Antibody Fv variants against an Actinomycetes carrier domain-containing protein

Target: MTACSAQDIQNSCGISNMPNLTEFTELRARIADIWRDLFAEPDMRIEDSDNFFALGASSLLAMRMATAVAEQCGVPLTVLTVAENPTLAGLAEQVRELAAAEGAREVGEL

Starting Fv: VH: QVQLQESGPGLVKPSETLSLTCTVSGFSAKDDGLHWVRQAPGKGLEWLGVILWGDNREYNTPFTSRLTISVDTSKNQFSLKLSSVTAADTAVYYCARLVVYYFSHWGQGTLVTVSS VL: EIVLTQSPDFQSVTPKEKVTITCRASQSDSVQLHWYQQKPDQSPKLLIKHDSTLVSGIPSRFSGSGSGTDFTLTINSLEAEDAATYYCQQLHGVLITFGQGTKLEIK

In silico complex, binder last:
């Protein structure tokens, strides 16, 4: 088992537990697909800066979105989290951070 | 069915505050948001701003200092106030509901004239 | 802020002609374009959503095309009732912009 040193780990030590563009891209794409389903617009293009509520979502649709993202991404997401992170990119990053926190708890220390 | 209806004074004096109400039906103001768009005579459409669910407001940059959009959920009504008006604010004012990038429903519009 | 520039501002057209109206966006990423028709003293009416999707109830002579920065509304065989002003619109982030409009008149 390769241990990561206590030195500056911003440069990554070869362990894929750090956030990266591929993980964010996959979460972004999954959330975008959930938005397409909820809006019933399967072909809509969704950009990183698009705001779920600015697109015309109601509070009821926001609750459904939070539930779908929480279930599909395995994170403790609430409608408040969606309200505080309403953009595609902001929500994807928040989900990534929540997933990393869940993973740290599950791994624990051996 | 979604319906939107603007109301308010048709004449406002310069330097005063323009005040309009949009009464909505077919959806609940507590659950959804509404946009305001205006059109000066012979001119194009100009987006003014929106109030979103959770009392979040976004205004077009030229209007950020003068515009207030609000909601009264008990009356199912949205409101627009534009302060310090001039003749340049003479326009037809629309409320409109946005659905996924585009405006699906518009009020009939109300003309507001700014004149002495 | 994404600026939408329509062309032409005004066009005098003959019935049965093919009419093309363009809308150019100032930035290429993230623009999805919607087209509206507005007749005198009426509210705008949605024709085309998401670049090219014809709205239910709109005659098939209307079509939309384009991507990136260049978008086109086409009226394949103009009818007299198509005399109106046409606007393009987009939403980026929380900001909405319209093109300046294209007025079509019948000769």
């Amino acid at each position: 088992m390769t241990a990561c040193s206590a030195q500056d780990i911003q440069n990554s030590c070869g362990i894929s537990n750090m956030p990266n563009l591929t993980e964010f891209t996959e979460l972004r794409a999954r959330i975008a697909d959930i938005w397409r389903d909820l809006f019933a617009e399967p072909d809509m293009r969704i950009e990183d800066s698009d705001n779920f509520f600015a697109l015309g979502a109601s509070s009821l649709l926001a609750m459904r979105m939070a539930t779908a993202v929480a279930e599909q991404c395995g994170v403790p997401l609430t409608v408040l989290t969606v309200a505080e992170n309403p953009t595609l990119a902001g929500l994807a990053e928040q989900v990534r951070e929540l997933a990393a926190a869940e993973g740290a708890r599950e791994v624990g220390e051996l | 069915q979604v319906q939107l209806q603007e109301s308010g004074p048709g004449l406002v004096k310069p330097s005063e505050t323009l005040s309009l109400t949009c009464t909505v039906s077919g959806f609940s103001a507590k659950d959804d948001g509404l946009h305001w768009v205006r059109q000066a005579p012979g001119k194009g459409l100009e987006w003014l701003g929106v109030i979103l669910w959770g009392d979040n407001r976004e205004y077009n940059t030229p209007f950020t200092s003068r515009l207030t959009i609000s909601v009264d959920t008990s009356k199912n009504q949205f409101s627009l106030k534009l302060s310090s008006v001039t003749a340049a604010d003479t326009a037809v004012y629309y409320c409109a509901r946005l659905v996924v990038y585009y405006f699906s429903h518009w009020g009939q519009g109300t003309l507001v004239t700014v004149s002495s | 802020e994404i600026v939408l520039t329509q062309s032409p501002d005004f066009q005098s057209v003959t019935p049965k002609e093919k009419v093309t109206i363009t809308c150019r966006a100032s930035q290429s990423d993230s623009v999805q374009l919607h087209w509206y028709q507005q007749k005198p003293d009426q509210s705008p009416k949605l024709l085309i959503k998401h670049d090219s999707t014809l709205v239910s109830g709109i005659p098939s002579r209307f079509s939309g095309s384009g991507s990136g920065t260049d978008f086109t509304l086409t009226i394949n065989s103009l009818e007299a009732e198509d005399a109106a002003t046409y606007y393009c619109q987009q939403l980026h982030g929380v900001l909405i912009t319209f093109g300046q409009g294209t007025k079509l008149e019948i000769k």

The site on this carrier domain-containing protein ran through helices and loops from target F39 to L60, with target V79 and A83 nearby. It combined hydrophobic residues (target F39, M44, F53, L55) with charged loop residues (target E41, R45, E47, D50). Binder residues are labelled heavy or light and numbered sequentially along each chain. All structures and effects on binding were computed predictions, and none was measured.

1. Heavy W53L gave weaker predicted binding than the starting Fv, which remained the current lead. In CDR-H2, the tryptophan had rested against target F53, S59 and V79. The variant could not be placed reliably, so its contacts were unknown, but leucine may have been too small to cover this patch.

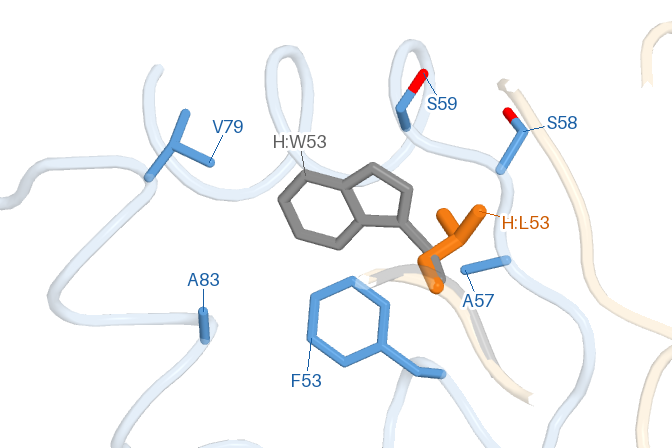
Heavy W53L, with the old side chain gray, the new one orange, and target residues including F53, S59 and V79 blue. The close-ups each come from a single predicted structure, whose polar contacts are dashed; the text follows the consensus of the predictions, so the two can differ.

2. Heavy W53S/Y102L was predicted to underperform the current lead. It removed the same tryptophan along with a CDR-H3 tyrosine that had only grazed target E41. Again no dependable complex emerged. Loss of the large ring at heavy 53 would fit trial 1, although the two mutations were not separated.

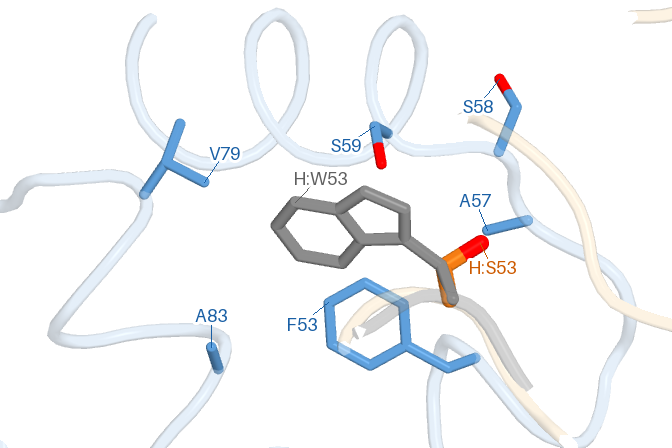
Heavy W53S beside target F53, S59 and V79.

3. With heavy D31S/light Q32R, the modelled binder appeared to bind about as tightly as the current lead, which was retained. In CDR-H1, heavy S31 lost the aspartate's hydrogen bonds to target S59. In CDR-L1, light R32 kept the hydrogen bond to the backbone of target R45 and added a salt bridge to target D50, but brought its positive charge close to that of R45. Gains and losses may have cancelled.

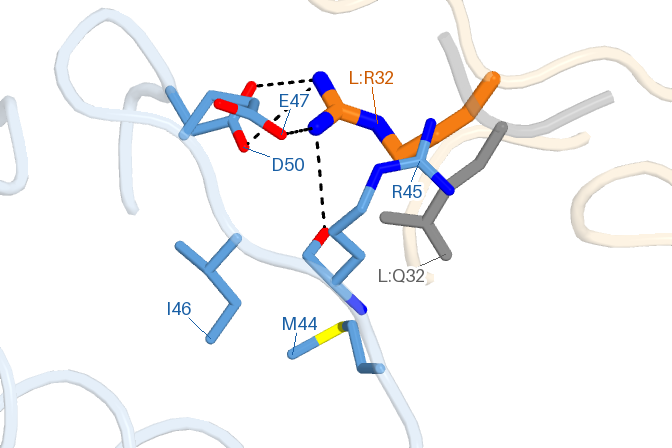
Light Q32R beside target R45 and D50.

4. Heavy L52I/light Q32W yielded a binder predicted to grip less firmly than the current lead. Heavy L52, in CDR-H2, had lain against target F53 and A54, and light Q32 had hydrogen-bonded to the backbone of target R45. The variant's placement was too uncertain to show new contacts, and neither mutation could be singled out.

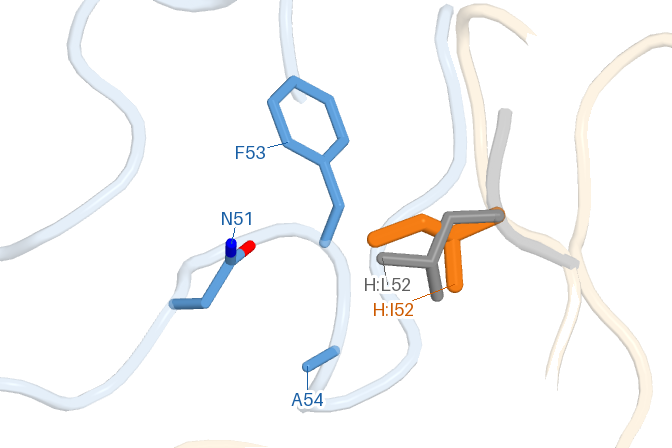
Heavy L52I beside target N51, F53 and A54.

5. For heavy L52F, computed binding was on par with the current lead, and leucine was kept. The ring met target F53 and A54 as leucine had, suggesting room for a larger hydrophobic group. Nearby changes went both ways: heavy Y102 and light T53 gained hydrogen bonds to target E41 and D43, respectively, while heavy W53 lost contact with target V79 and light V94 with target N51.

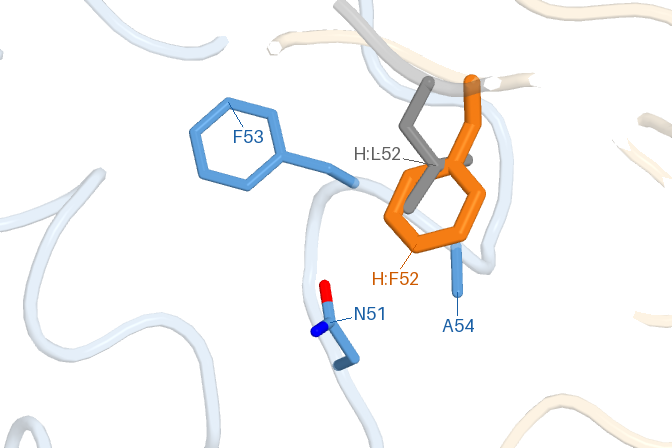
Heavy L52F beside target N51, F53 and A54.

6. Heavy D32N/L98V outperformed the current lead in the prediction and replaced it. Heavy N32, in CDR-H1, lay against target S58 as the aspartate had, without the charge. In CDR-H3, heavy L98 had pressed on target L55, whereas the shorter valine only skimmed target A54, L55 and G56. These contacts did not explain the gain or show which mutation supplied it.

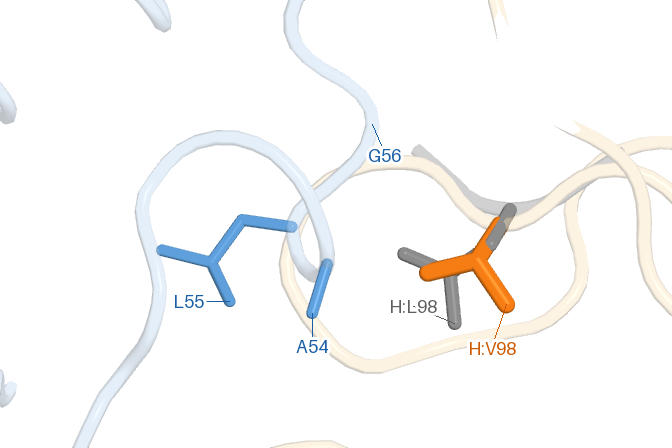
Heavy L98V beside target A54, L55 and G56.

7. With heavy V99Y, the binder was predicted to bind far more tightly, and it became the current lead. The CDR-H3 valine had scarcely reached target L55. Tyrosine settled against target F39 and hydrogen-bonded to its backbone. Covering an aromatic residue while adding a polar anchor probably outweighed the loss of the salt bridge between light K49 and target E41.

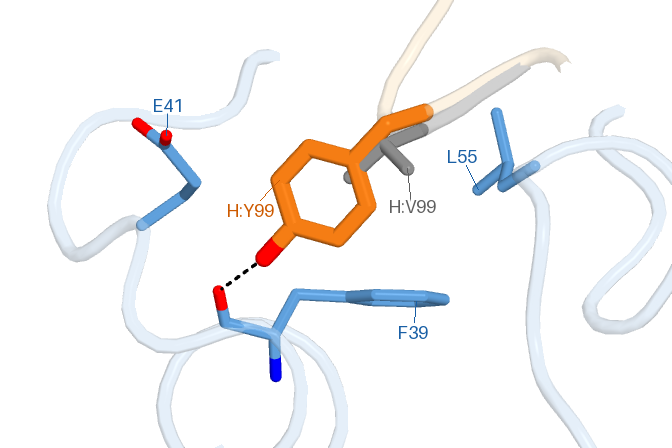
Heavy V99Y beside target F39, E41 and L55.

8. Heavy Y99W/Y101V yielded a looser predicted grip than the current lead. Heavy W99 preserved the interactions with target F39 and added a hydrogen bond to target E41. Heavy Y101, also in CDR-H3, had nestled among target M44, D50 and L55, hydrogen-bonding to D50 and the R45 backbone; valine only brushed M44 and L55. That loss seemed the likelier cause, but the mutations came together and the binder also shifted on the target.

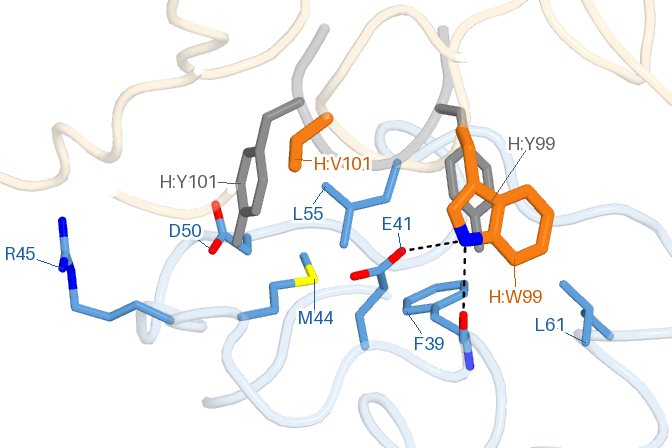
Heavy Y99W/Y101V beside target F39, E41, M44, R45, D50 and L55.

9. Predicted binding of heavy N32S was level with that of the current lead, so asparagine stayed. In this comparison the asparagine made only marginal contact with target S58, and serine was similarly peripheral at target G56 and A57. Either small, neutral polar residue seemed acceptable.

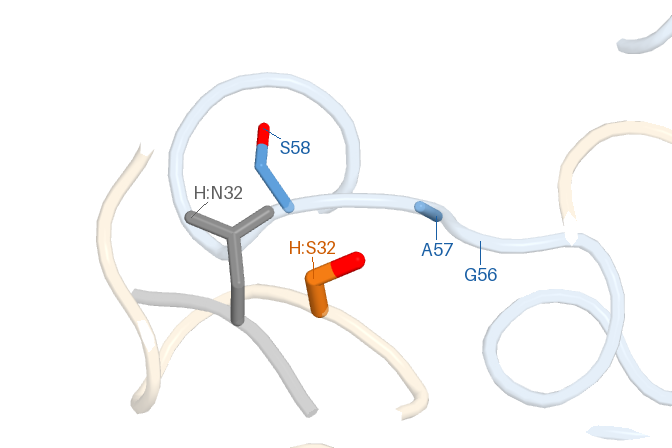
Heavy N32S beside target G56, A57 and S58.

10. Heavy E58Y was predicted to outperform the current lead and was carried forward. The CDR-H2 glutamate had made no consistent contact, and tyrosine only just reached target N51. So faint a contact explained little, though removing a negative charge near a site rich in acidic residues may have helped.

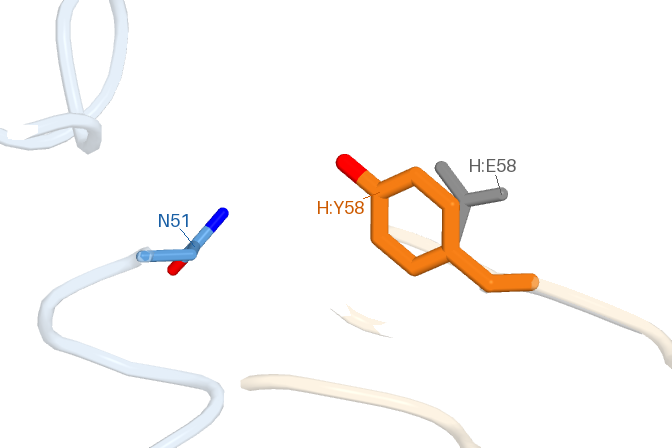
Heavy E58Y beside target N51.

11. With heavy L52E, the modelled binder appeared to bind far less tightly than the current lead. Glutamate gave up leucine's packing against target F53 and hardly met A54, probably because a charged group suited this nonpolar patch poorly. Contacts with target E47, N51 and S58 were also lost, and new hydrogen bonds to target E41 and R45 evidently did not compensate.

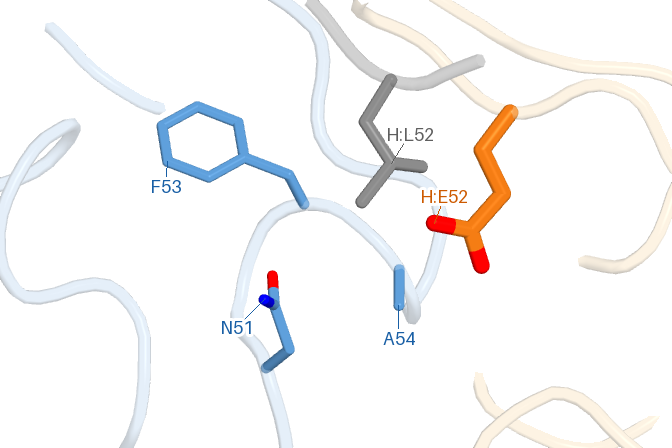
Heavy L52E beside target N51, F53 and A54.

12. Light S30G yielded a binder expected to grip about as firmly as the current lead, and it was not adopted. The CDR-L1 serine had lain against target E47 and hydrogen-bonded to it, while glycine left only a glancing contact. That hydrogen bond apparently contributed little, as is common where water can take over.

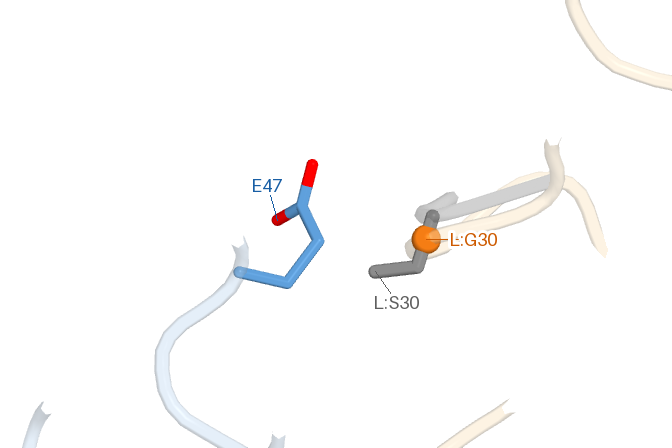
Light S30G beside target E47.

13. For heavy L52M, computed binding was weaker than that of the current lead. Methionine still covered target F53 and A54. Heavy N32 lost contact with target S58, while light K49 regained its salt bridge to target E41. The contacts gave no clear cause; since phenylalanine had been tolerated in an earlier lead, methionine's flexibility may have mattered more than its size.

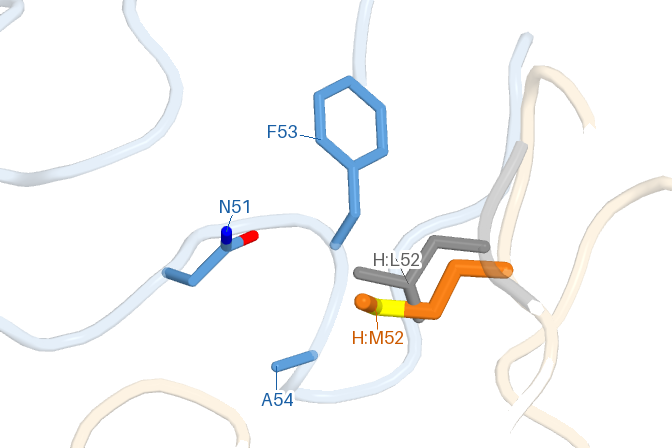
Heavy L52M beside target N51, F53 and A54.

14. Heavy Y101F/light D51W underperformed the current lead in the prediction. Phenylalanine stayed against target M44, D50 and L55 but, lacking the hydroxyl, lost the hydrogen bonds to target D50 and the R45 backbone. In CDR-L2, light W51 traded a salt bridge with target R45 for a faint contact, and light Q32 no longer lay against that arginine. Either polar loss could have been responsible.

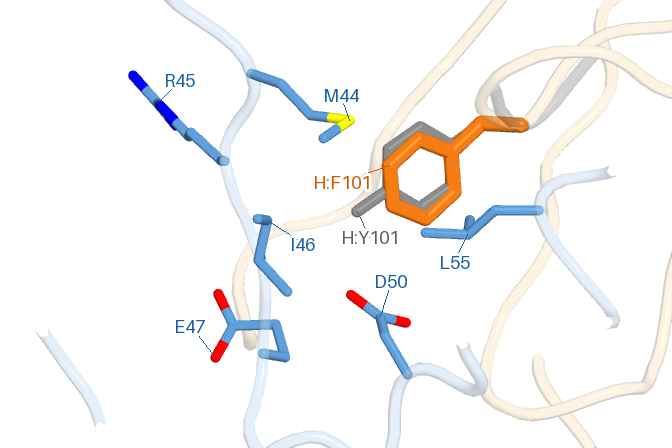
Heavy Y101F beside target M44, R45, D50 and L55.

15. With light V31N, the binder was predicted to bind about as tightly as the current lead, which stood. The CDR-L1 valine had only skirted target R45, and asparagine did the same at target R45 and E47. Light S30 lost its packing against target E47, and light Q32 its hydrogen bond to the target R45 backbone, at no evident net cost.

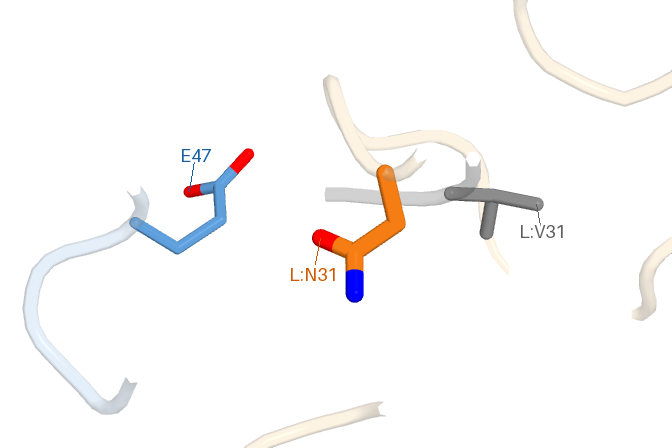
Light V31N beside target E47, with the old binder laid onto the new pose.

16. Heavy D31N/W53Y yielded much the same predicted grip as the current lead and was not kept. Heavy N31 preserved the hydrogen bonds to target S59. Heavy Y53 covered target F53 and S59, as tryptophan had, and also reached V79. Taken with trials 1 and 2, this suggested that heavy 53 needed an aromatic ring, though not necessarily tryptophan's.

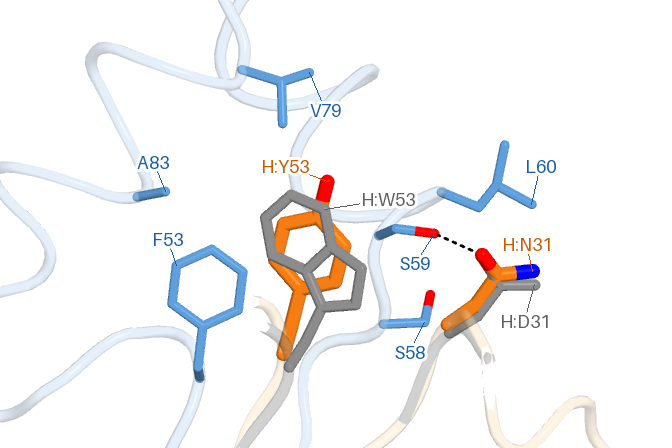
Heavy D31N/W53Y beside target F53, S58, S59 and V79.

17. Predicted binding of light L91P was far weaker than that of the current lead. The CDR-L3 leucine had only lightly met target A54, and proline made no lasting contact. However, heavy Y101 lost its packing against target M44, and light S30 against target E47. Proline restricts the backbone and lacks an amide hydrogen, so it may have distorted a loop that supported its neighbours.

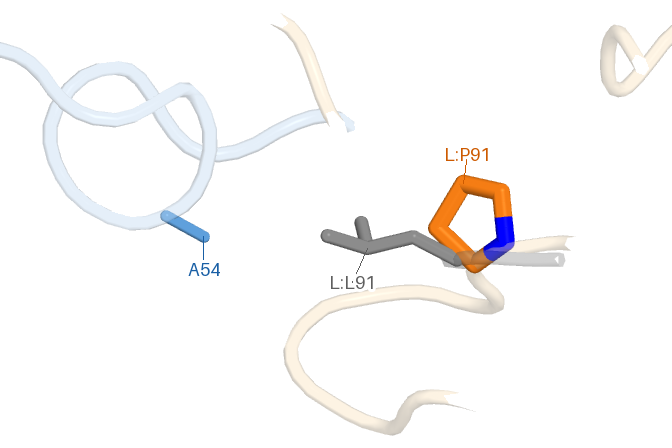
Light L91P beside target A54.

The best design overall was the lead from trial 10, carrying heavy D32N/E58Y/L98V/V99Y and an unchanged light chain. It was predicted to bind far better than the starting Fv, and its interface was modelled with confidence.

Final Fv: VH: QVQLQESGPGLVKPSETLSLTCTVSGFSAKDNGLHWVRQAPGKGLEWLGVILWGDNRYYNTPFTSRLTISVDTSKNQFSLKLSSVTAADTAVYYCARVYVYYFSHWGQGTLVTVSS VL: EIVLTQSPDFQSVTPKEKVTITCRASQSDSVQLHWYQQKPDQSPKLLIKHDSTLVSGIPSRFSGSGSGTDFTLTINSLEAEDAATYYCQQLHGVLITFGQGTKLEIK

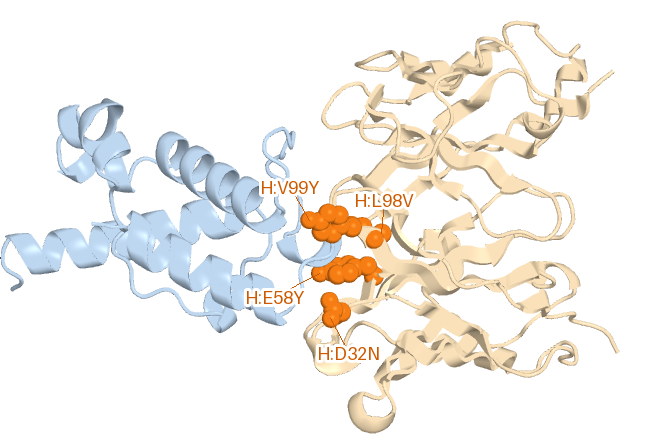
The final complex, with the target pale blue, the binder pale orange and the side chains that differ from the start as orange spheres.

For this target, the predictions favored an interface centred on heavy CDR-H3, with tyrosines that both packed and hydrogen-bonded: heavy Y99 at target F39, and heavy Y101 at target M44, R45, D50 and L55. Between them, heavy V100 made a backbone hydrogen bond to target L55. Around target F53, they favored leucine or phenylalanine at heavy 52 and an aromatic ring at heavy 53. Tyrosine was preferred to glutamate at heavy 58, and heavy N32 and V98 helped as a pair. Polar support came from heavy D31 at target S59 and from light Q32 and D51 at target R45, while light 30 and 31 tolerated the mutations tried.

The predictions went most strongly against glutamate at heavy 52 and proline at light 91. They also disfavored methionine at heavy 52, smaller nonaromatic residues at heavy 53, and paired mutations that removed the hydrogen bonds of heavy Y101.